# Fitting a nanobody to a bacterial tRNA methyltransferase

A phenylalanine in a helix at the very start of the target chain marks this site, with two more from other helices for company. The target is a tRNA methyltransferase from Bacillales, possibly just one domain of it. All structures and binding effects here are computed, not measured.

Target sequence: MKIFENIINHKINTITTDELLKYAKQFHIKITRQQAHDIANYLHGSNINIFDHSGRKTVIKEIAKIAGPETAKELNKLFVQFTK

Starting nanobody: QVKLEESGGGSVQTGGSLRLTCAASGRTFSIDTFGWFRQAPGKEREFVSGILIRIDILGYADSVKGRFTISRDNAKNTVDLQMNSLKPEDTAIYYCAAELTLSAKVSEEHFSYWGQGTQVTVSS

Backbone model:
């Protein structure tokens, strides 16, 4: 049963700048408002499935371009935790 | 250690409502996931609803979506399941479950802590 997976994917694919900043603070991931805006724009309408390895890898690569490798590494830890 | 105790079960007629409460005690600050499960006679225990606390995501099994609402009171360390428009097929023992990690999975083996269950009976 993949009830939470569908909800999480939908939230990621529709996430707003303010929501992204809220979750970043909650998970202690540093991003600026401009970085959050750029990440949200990248994710919007992307139909990404973070529970698929290649989809997750693509997202993390793009986030590293926007917010740097350290932020991308921290986000990847969270995504991997969800798949366990 | 976390302890869970369900309350609010009982008997109602079809179309009625019940509110279940799961009270958590012990190391409650460590709980990351709450789930409600149910087991009808002769059937396997199935997921009903759950909360991923840190990301504030609520999930429902298709059979209860639109009729049941899960909510949490962090100050009281309780999780409620409001059950509306109850049907005879909702008759079961309802269990509260908790886990100390986030997971998108809803299987019972993911949850380490369980209450003793509360009976819900819905008559025709």
């Amino acid at each position: 049963m993949k009830i939470f997976e569908n909800i999480i994917n939908h939230k990621i694919n529709t996430i707003t700048t303010d929501e992204l900043l809220k979750y970043a603070k909650q998970f202690h991931i540093k991003i600026t408002r401009q970085q959050a805006h750029d990440i949200a724009n990248y994710l919007h309408g992307s139909n990404i499935n973070i529970f698929d390895h290649s989809g997750r890898k693509t997202v993390i690569k793009e986030i590293a371009k926007i917010a740097g490798p350290e932020t991308a590494k921290e986000l990847n830890k969270l995504f991997v935790q969800f798949t366990k | 250690q976390v302890k869970l105790e369900e309350s609010g079960g009982g008997s109602v007629q079809t179309g009625g409502s019940l509110r279940l409460t799961c009270a958590a005690s012990g190391r409650t600050f460590s709980i990351d996931t709450f789930g409600w499960f149910r087991q009808a006679p002769g059937k396997e225990r199935e997921f009903v609803s759950g909360i991923l606390i840190r990301i504030d995501i609520l999930g429902y099994a298709d059979s209860v979506k639109g009729r049941f609402t899960i909510s949490r009171d962090n100050a009281k360390n309780t999780v409620d399941l409001q059950m509306n428009s109850l049907k005879p097929e909702d008759t079961a023992i309802y269990y509260c479950a908790a886990e100390l990690t986030l997971s998108a999975k809803v299987s019972e083996e993911h949850f380490s802590y369980w209450g003793q269950g509360t009976q819900v009976t819905v008559s025709s």

Numbering runs sequentially along each chain, without an antibody scheme. Each design makes one replacement in the nanobody and is compared with the parent sequence, meaning the best so far.

## 1. Ser103 to Glu

Does Ser103 to Glu compromise binding? Yes, binding is predicted to suffer. In the parent sequence, this CDR3 serine hydrogen-bonds to the backbone of the target's last residue, Lys84. With glutamate, the nanobody cannot be placed reliably. A longer, charged side chain probably suits this close approach poorly.

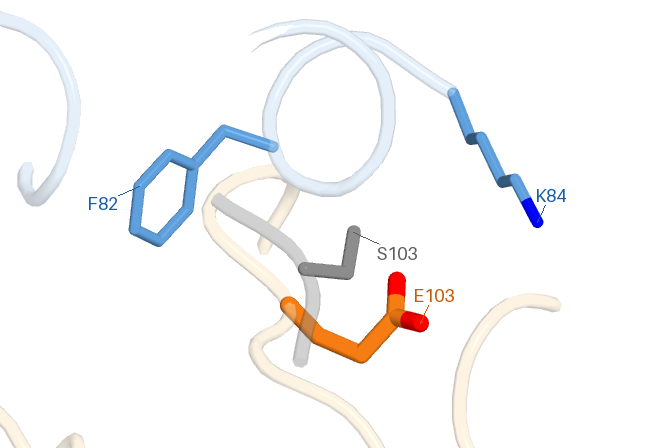
Ser103 to Glu near the target's Phe82 and Lys84, with the old side chain gray, the new one orange and target residues blue. Dashes in these pictures mark polar contacts in a single prediction; the text follows the consensus of the predictions, so the two can differ.

## 2. Arg54 to Tyr

In which direction does Arg54 to Tyr push binding? Downward, by prediction. The CDR2 arginine lies against the target's Phe27, while its backbone hydrogen-bonds to the target's Gln26. Tyrosine leaves the binding geometry uncertain, perhaps because a rigid ring cannot follow the path of a flexible chain.

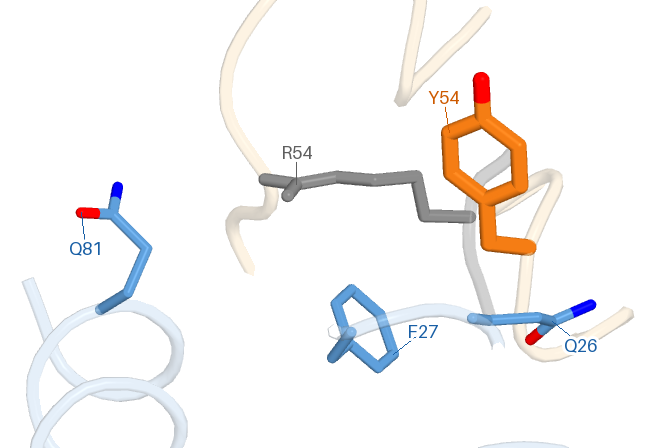
Arg54 to Tyr beside the target's Gln26, Phe27 and Gln81.

## 3. Ile55 to Gln

Will the target be bound less tightly after Ile55 to Gln? Yes, much less tightly, as modelled. This CDR2 isoleucine nestles among the target's Ile8, Phe27 and Phe82, and the glutamine design yields no dependable complex. An amide here would likely give up water without finding hydrogen-bond partners among those nonpolar side chains.

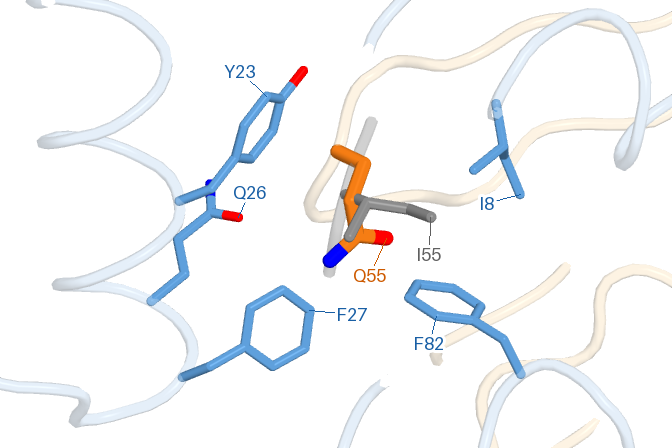
Ile55 to Gln among the target's Ile8, Tyr23, Phe27 and Phe82.

## 4. Val106 to Ile

Is Val106 to Ile a gain or a loss for binding? Seemingly neither; the prediction is a wash. In CDR3, valine touches the target's Met1 and Phe4, whereas isoleucine touches only Phe4. The nanobody's Lys105 meanwhile gains packing and a hydrogen bond at the target's Thr83, so the changes may cancel. The parent sequence keeps valine.

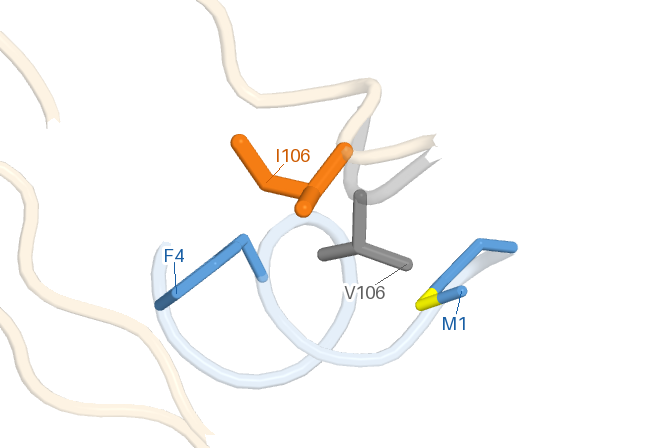
Val106 to Ile beside the target's Met1 and Phe4.

## 5. Lys105 to Trp

What does Lys105 to Trp do to affinity for the target? It lowers the predicted affinity. The CDR3 lysine rests against the target's Lys84, and tryptophan leaves no trustworthy arrangement to inspect. A slim, flexible side chain may fit beside the end of the target chain more easily than a broad ring system.

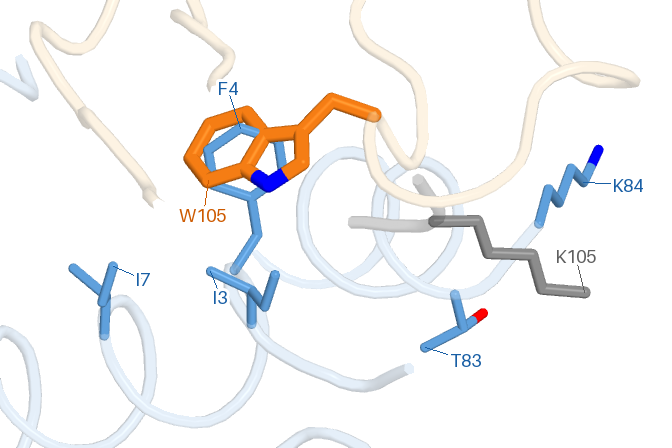
Lys105 to Trp, laid onto the parent sequence's pose, with the target's Phe4, Thr83 and Lys84.

## 6. Leu102 to Gln

Would you expect Leu102 to Gln to help the nanobody engage the target? No, it is expected to hinder engagement. This CDR3 leucine presses against the target's Phe27 and Phe82; with glutamine, the placement becomes unreliable. As at position 55, the likely trouble is a polar group where aromatic rings favor a hydrocarbon partner.

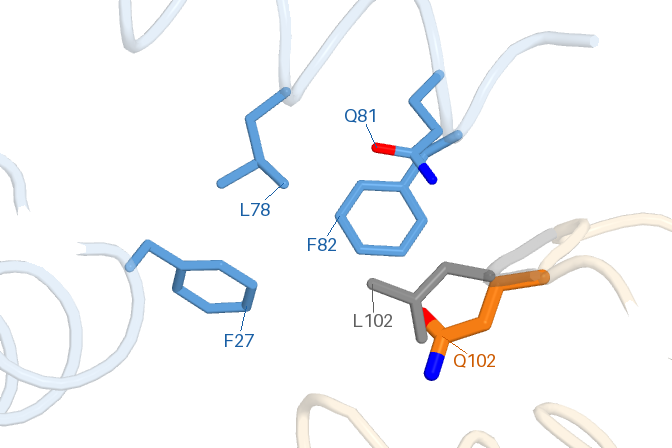
Leu102 to Gln near the target's Phe27, Leu78 and Phe82.

## 7. Ala104 to Arg

Is binding compromised by Ala104 to Arg? Yes, according to the prediction. The CDR3 alanine touches the target's Phe51 and shares a backbone-to-backbone hydrogen bond with the target's Phe82. The arginine design has no well-defined pose. Such a bond holds the chains close together, probably leaving little room for a long side chain.

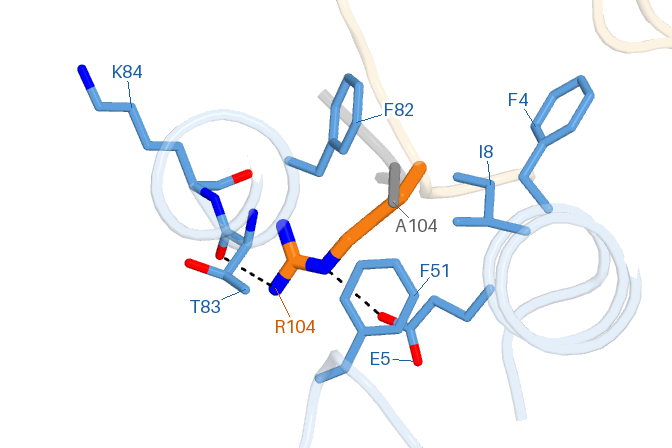
Ala104 to Arg near the target's Phe4, Glu5, Phe51 and Phe82.

## 8. Val106 to Tyr

Which way does Val106 to Tyr move binding? Predicted binding goes down. Valine sits against the target's Met1 and Phe4, but tyrosine gives no convincing fit. Since isoleucine is tolerated, the position seems to accept a modest increase in size, though not this large ring.

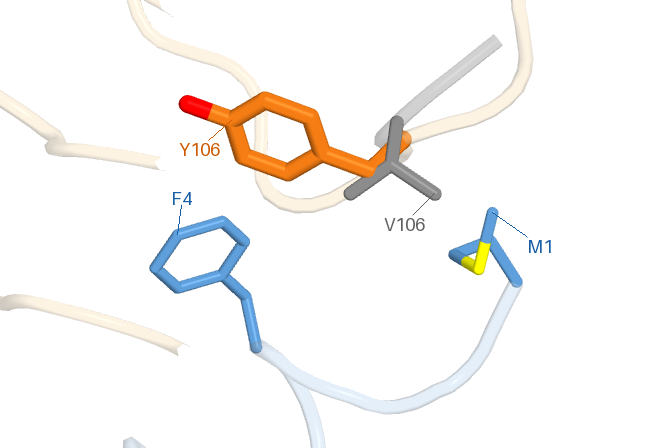
Val106 to Tyr next to the target's Met1 and Phe4.

## 9. Thr33 to Asn

Will the target be held less tightly after Thr33 to Asn? No, more tightly, as computed. Neither residue at this CDR1 position makes lasting contact with the target, although the nanobody's Lys105 gains a hydrogen bond to the backbone of the target's Thr83. That bond also appears in design 4 without a net gain, so the contacts do not fully explain the result. An indirect effect on loop shape is possible. Asn33 joins the parent sequence.

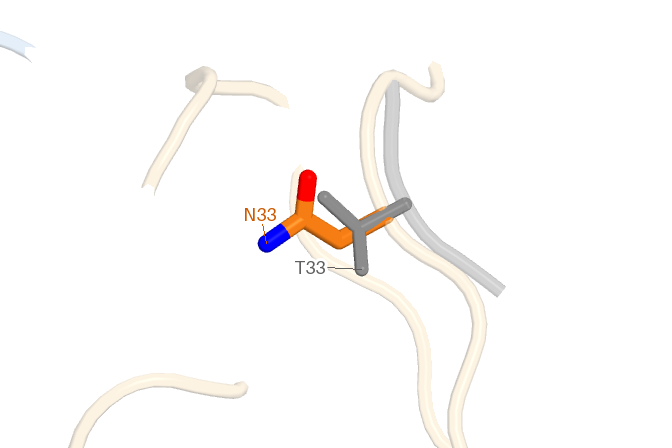
Thr33 to Asn, with no target residue close enough to be drawn.

## 10. Asp56 to Glu

Would you call Asp56 to Glu a gain or a loss? Seemingly neither, with predicted binding about level. The CDR2 aspartate has no steady partner at this stage, while the longer glutamate forms a salt bridge with the target's Lys22. Charge pairs often add little when water competes for both partners, which may apply here. Aspartate stays.

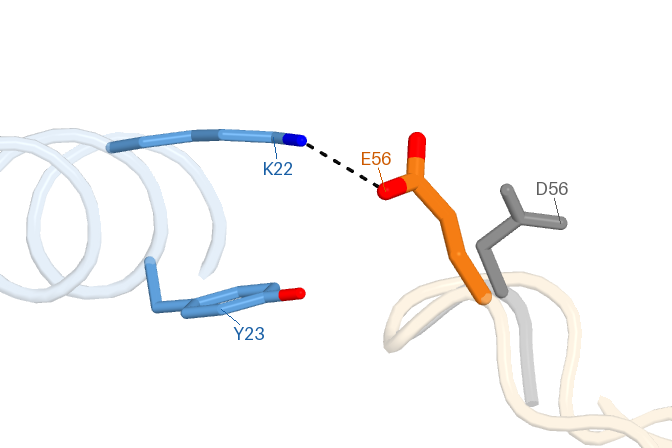
Asp56 to Glu near the target's Lys22 and Tyr23.

## 11. Gly59 to Arg

What does Gly59 to Arg do to affinity? It lowers the computed affinity sharply. This CDR2 glycine only grazes the target's Ile3 and Phe4, and with arginine no credible complex emerges. Glycine may matter for the space it leaves to the target's helix, or for the backbone shapes it permits.

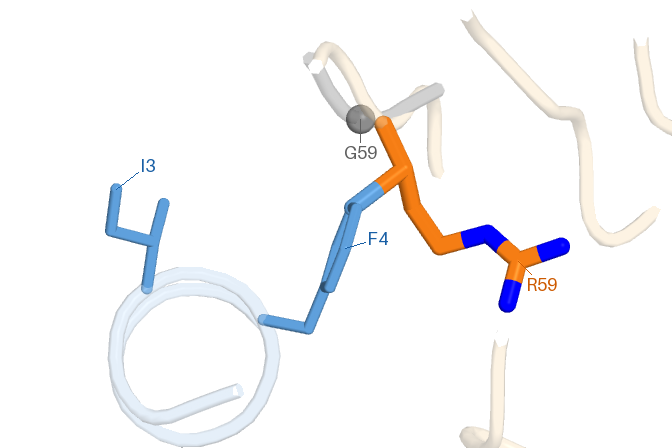
Gly59 to Arg facing the target's Ile3 and Phe4.

## 12. Leu52 to Met

Should Leu52 to Met help the nanobody engage its target? Yes, it is predicted to help greatly. Leucine at this CDR2 position reaches only the target's Phe4, whereas methionine reaches Phe4, Ile8 and Phe82. Its longer, unbranched chain apparently fills the nonpolar space between two target helices. The gain comes despite a lost hydrogen bond between the backbone of the nanobody's Leu102 and the target's Gln81. Met52 is carried forward with Asn33.

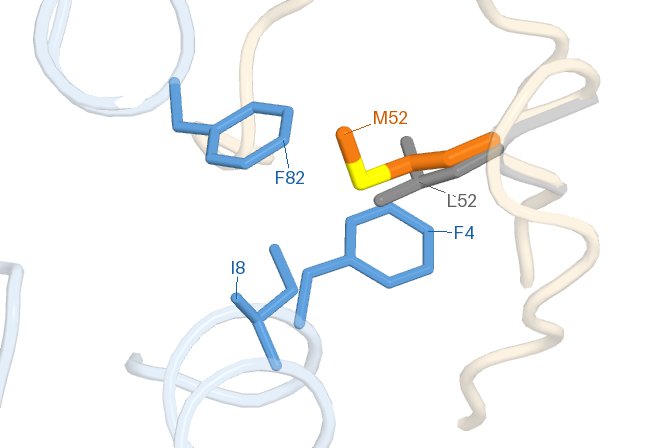
Leu52 to Met among the target's Phe4, Ile8 and Phe82.

## 13. His110 to Gln

Does His110 to Gln compromise binding? Yes, severely, in the prediction. Both residues at this CDR3 position merely brush the target's Lys84, but the nanobody's framework residue Phe47 loses contact with the target's Phe4. The local contacts cannot account for so large a drop. Histidine may support the loop's shape and so influence how the whole nanobody sits.

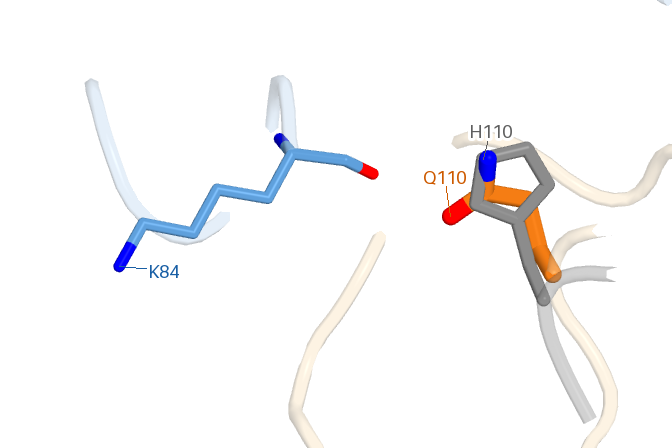
His110 to Gln near the target's Lys84.

## 14. Ser103 to Phe

In which direction does Ser103 to Phe push binding? Steeply downward, as modelled. Serine's hydrogen bond to the backbone of the target's Lys84 disappears, and phenylalanine only skims the target's Gln81 and Phe82. The nanobody's Leu102 regains its bond to Gln81, but its Phe47 and Ala104 lose packing against the target's Phe4 and Phe82, respectively. Together with the glutamate design, this suggests a need for a small hydrogen-bond donor.

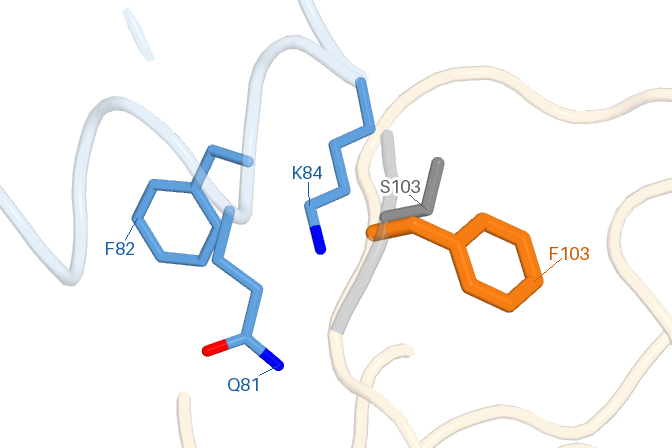
Ser103 to Phe beside the target's Gln81, Phe82 and Lys84.

## 15. Val106 to Thr

Will the target be bound less tightly after Val106 to Thr? No, tighter binding is predicted. Threonine keeps valine's contact with the target's Phe4 and drops the one with Met1. No new bond appears, so the contacts leave the gain unexplained. Valine, isoleucine and threonine all branch next to the backbone, and that compact shape may suit the position, with threonine's hydroxyl perhaps more comfortable near water. Thr106 enters the parent sequence.

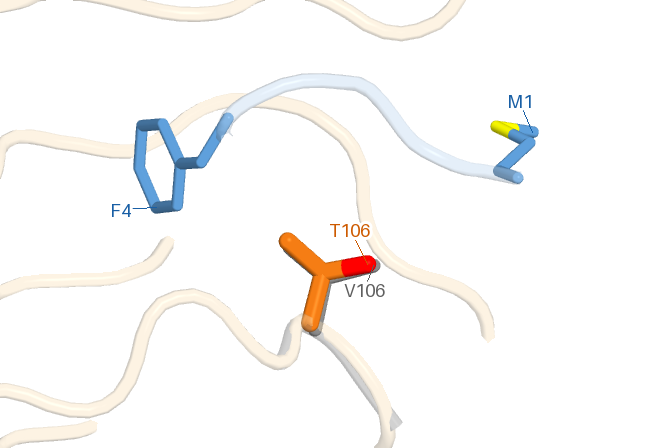
Val106 to Thr alongside the target's Met1 and Phe4.

## 16. Lys105 to Trp

On this newer parent sequence, is Lys105 to Trp a gain or a loss? Seemingly a large loss in predicted binding. Lysine now lies against the target's Thr83 and Lys84; tryptophan keeps both contacts and adds hydrogen bonds to their backbones. Elsewhere, however, the nanobody loses its Phe47 contact with the target's Phe4, its Ala104 packing against Phe82, and a salt bridge that its Asp56 now makes with Lys22. The bulky ring, also unfavorable in design 5, seems to win local bonds at the expense of the wider fit.

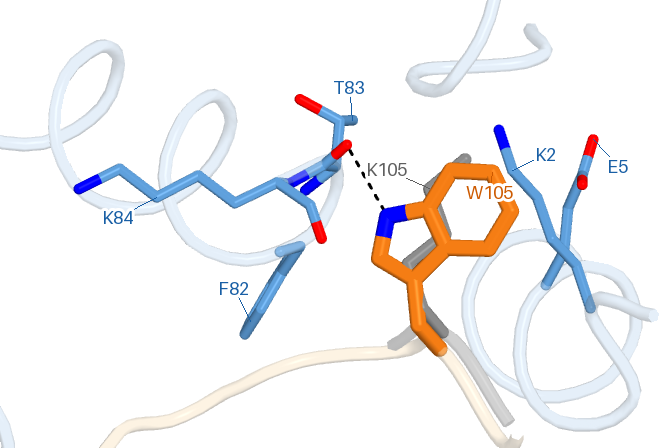
Lys105 to Trp near the target's Phe82, Thr83 and Lys84.

## 17. Ala104 to Val

What does Ala104 to Val do to affinity? Modelled affinity falls. Valine keeps alanine's packing against the target's Phe51 and Phe82, preserves the backbone bond, and also reaches the target's Phe4 and Glu5. The nanobody's Ser103 gains a hydrogen bond to the backbone of Phe82 as well.

CDR2 loses ground, though: Met52 parts from the target's Phe82, Ile55 loses a backbone hydrogen bond to the target's Tyr23, and Asp56 loses its salt bridge. Taken with the arginine design, this suggests that even a little extra bulk here shifts the nanobody out of place.

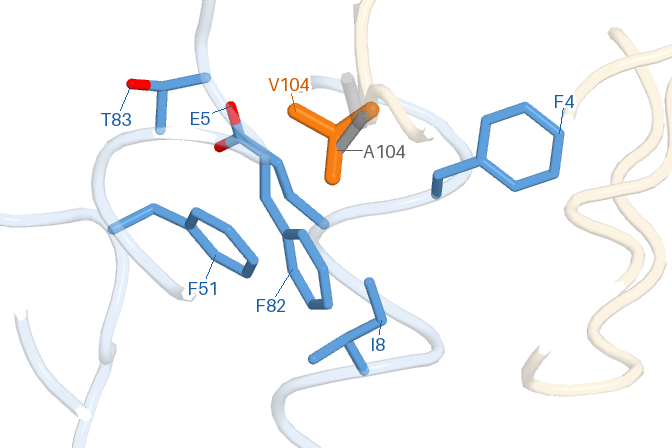
Ala104 to Val among the target's Phe4, Glu5, Phe51 and Phe82.

## 18. Ile57 to Asn

Would you expect Ile57 to Asn to help engagement? No, it is expected to hinder it badly. The CDR2 isoleucine spans the target's Phe4, Ile7, Ile8 and Lys11, while asparagine touches only Ile7. The bond between the nanobody's Leu102 and the target's Gln81 returns without rescuing the design. A short amide is probably a poor cover for this largely nonpolar helix face.

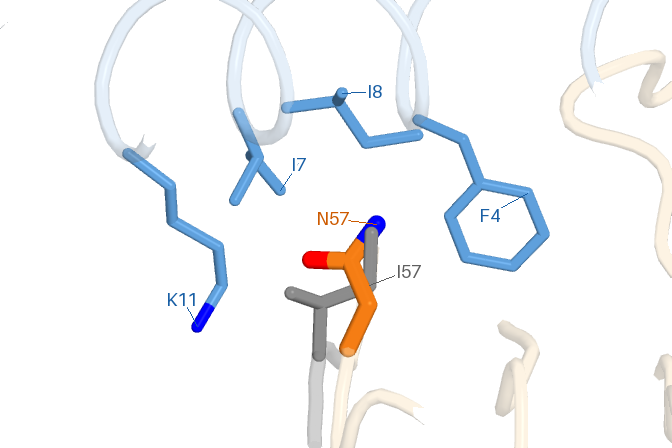
Ile57 to Asn against the target's Phe4, Ile7, Ile8 and Lys11.

## What this target wants from a binder

Design 15 is the best overall, combining Thr33 to Asn, Leu52 to Met and Val106 to Thr. It is predicted to bind far better than the starting nanobody, with a confidently modelled interface.

Final nanobody: QVKLEESGGGSVQTGGSLRLTCAASGRTFSIDNFGWFRQAPGKEREFVSGIMIRIDILGYADSVKGRFTISRDNAKNTVDLQMNSLKPEDTAIYYCAAELTLSAKTSEEHFSYWGQGTQVTVSS

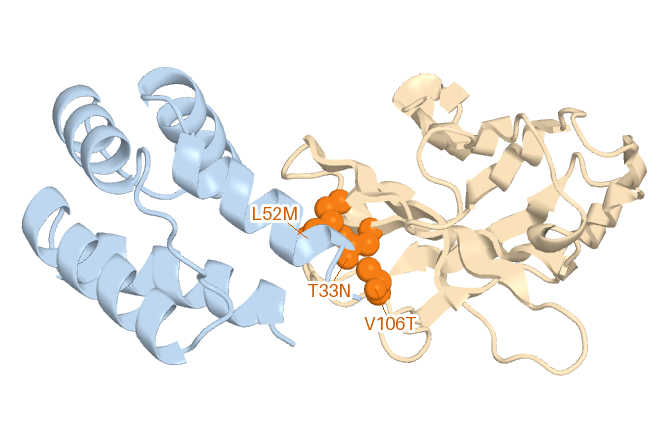
The whole final complex, with the target pale blue, the nanobody pale orange and the side chains that differ from the start as orange spheres.

The predictions favor nonpolar cover for the target's Phe4, Ile8, Phe27 and Phe82. The nanobody supplies it through Met52, Ile55, Ile57 and Leu102, with Phe47 lying against the target's Ile3 and Phe4. Methionine's reach at position 52 brings the largest predicted gain, while polar amides at 55, 57 or 102 are disfavored.

Near the target's C-terminus, the predictions favor small residues in CDR3: Ser103 to bond with the target's backbone and Ala104 to let the chains approach closely. Flexible Lys105 and compact Thr106 complete that stretch, and Arg54 and Asp56 serve the polar rim. Asn33, Gly59 and His110 are preferred despite little or no direct contact.

Above all, the predictions argue against added bulk at positions 59 and 103 to 105, large rings at 54 and 106, and local contacts gained at the cost of packing against the target's phenylalanines.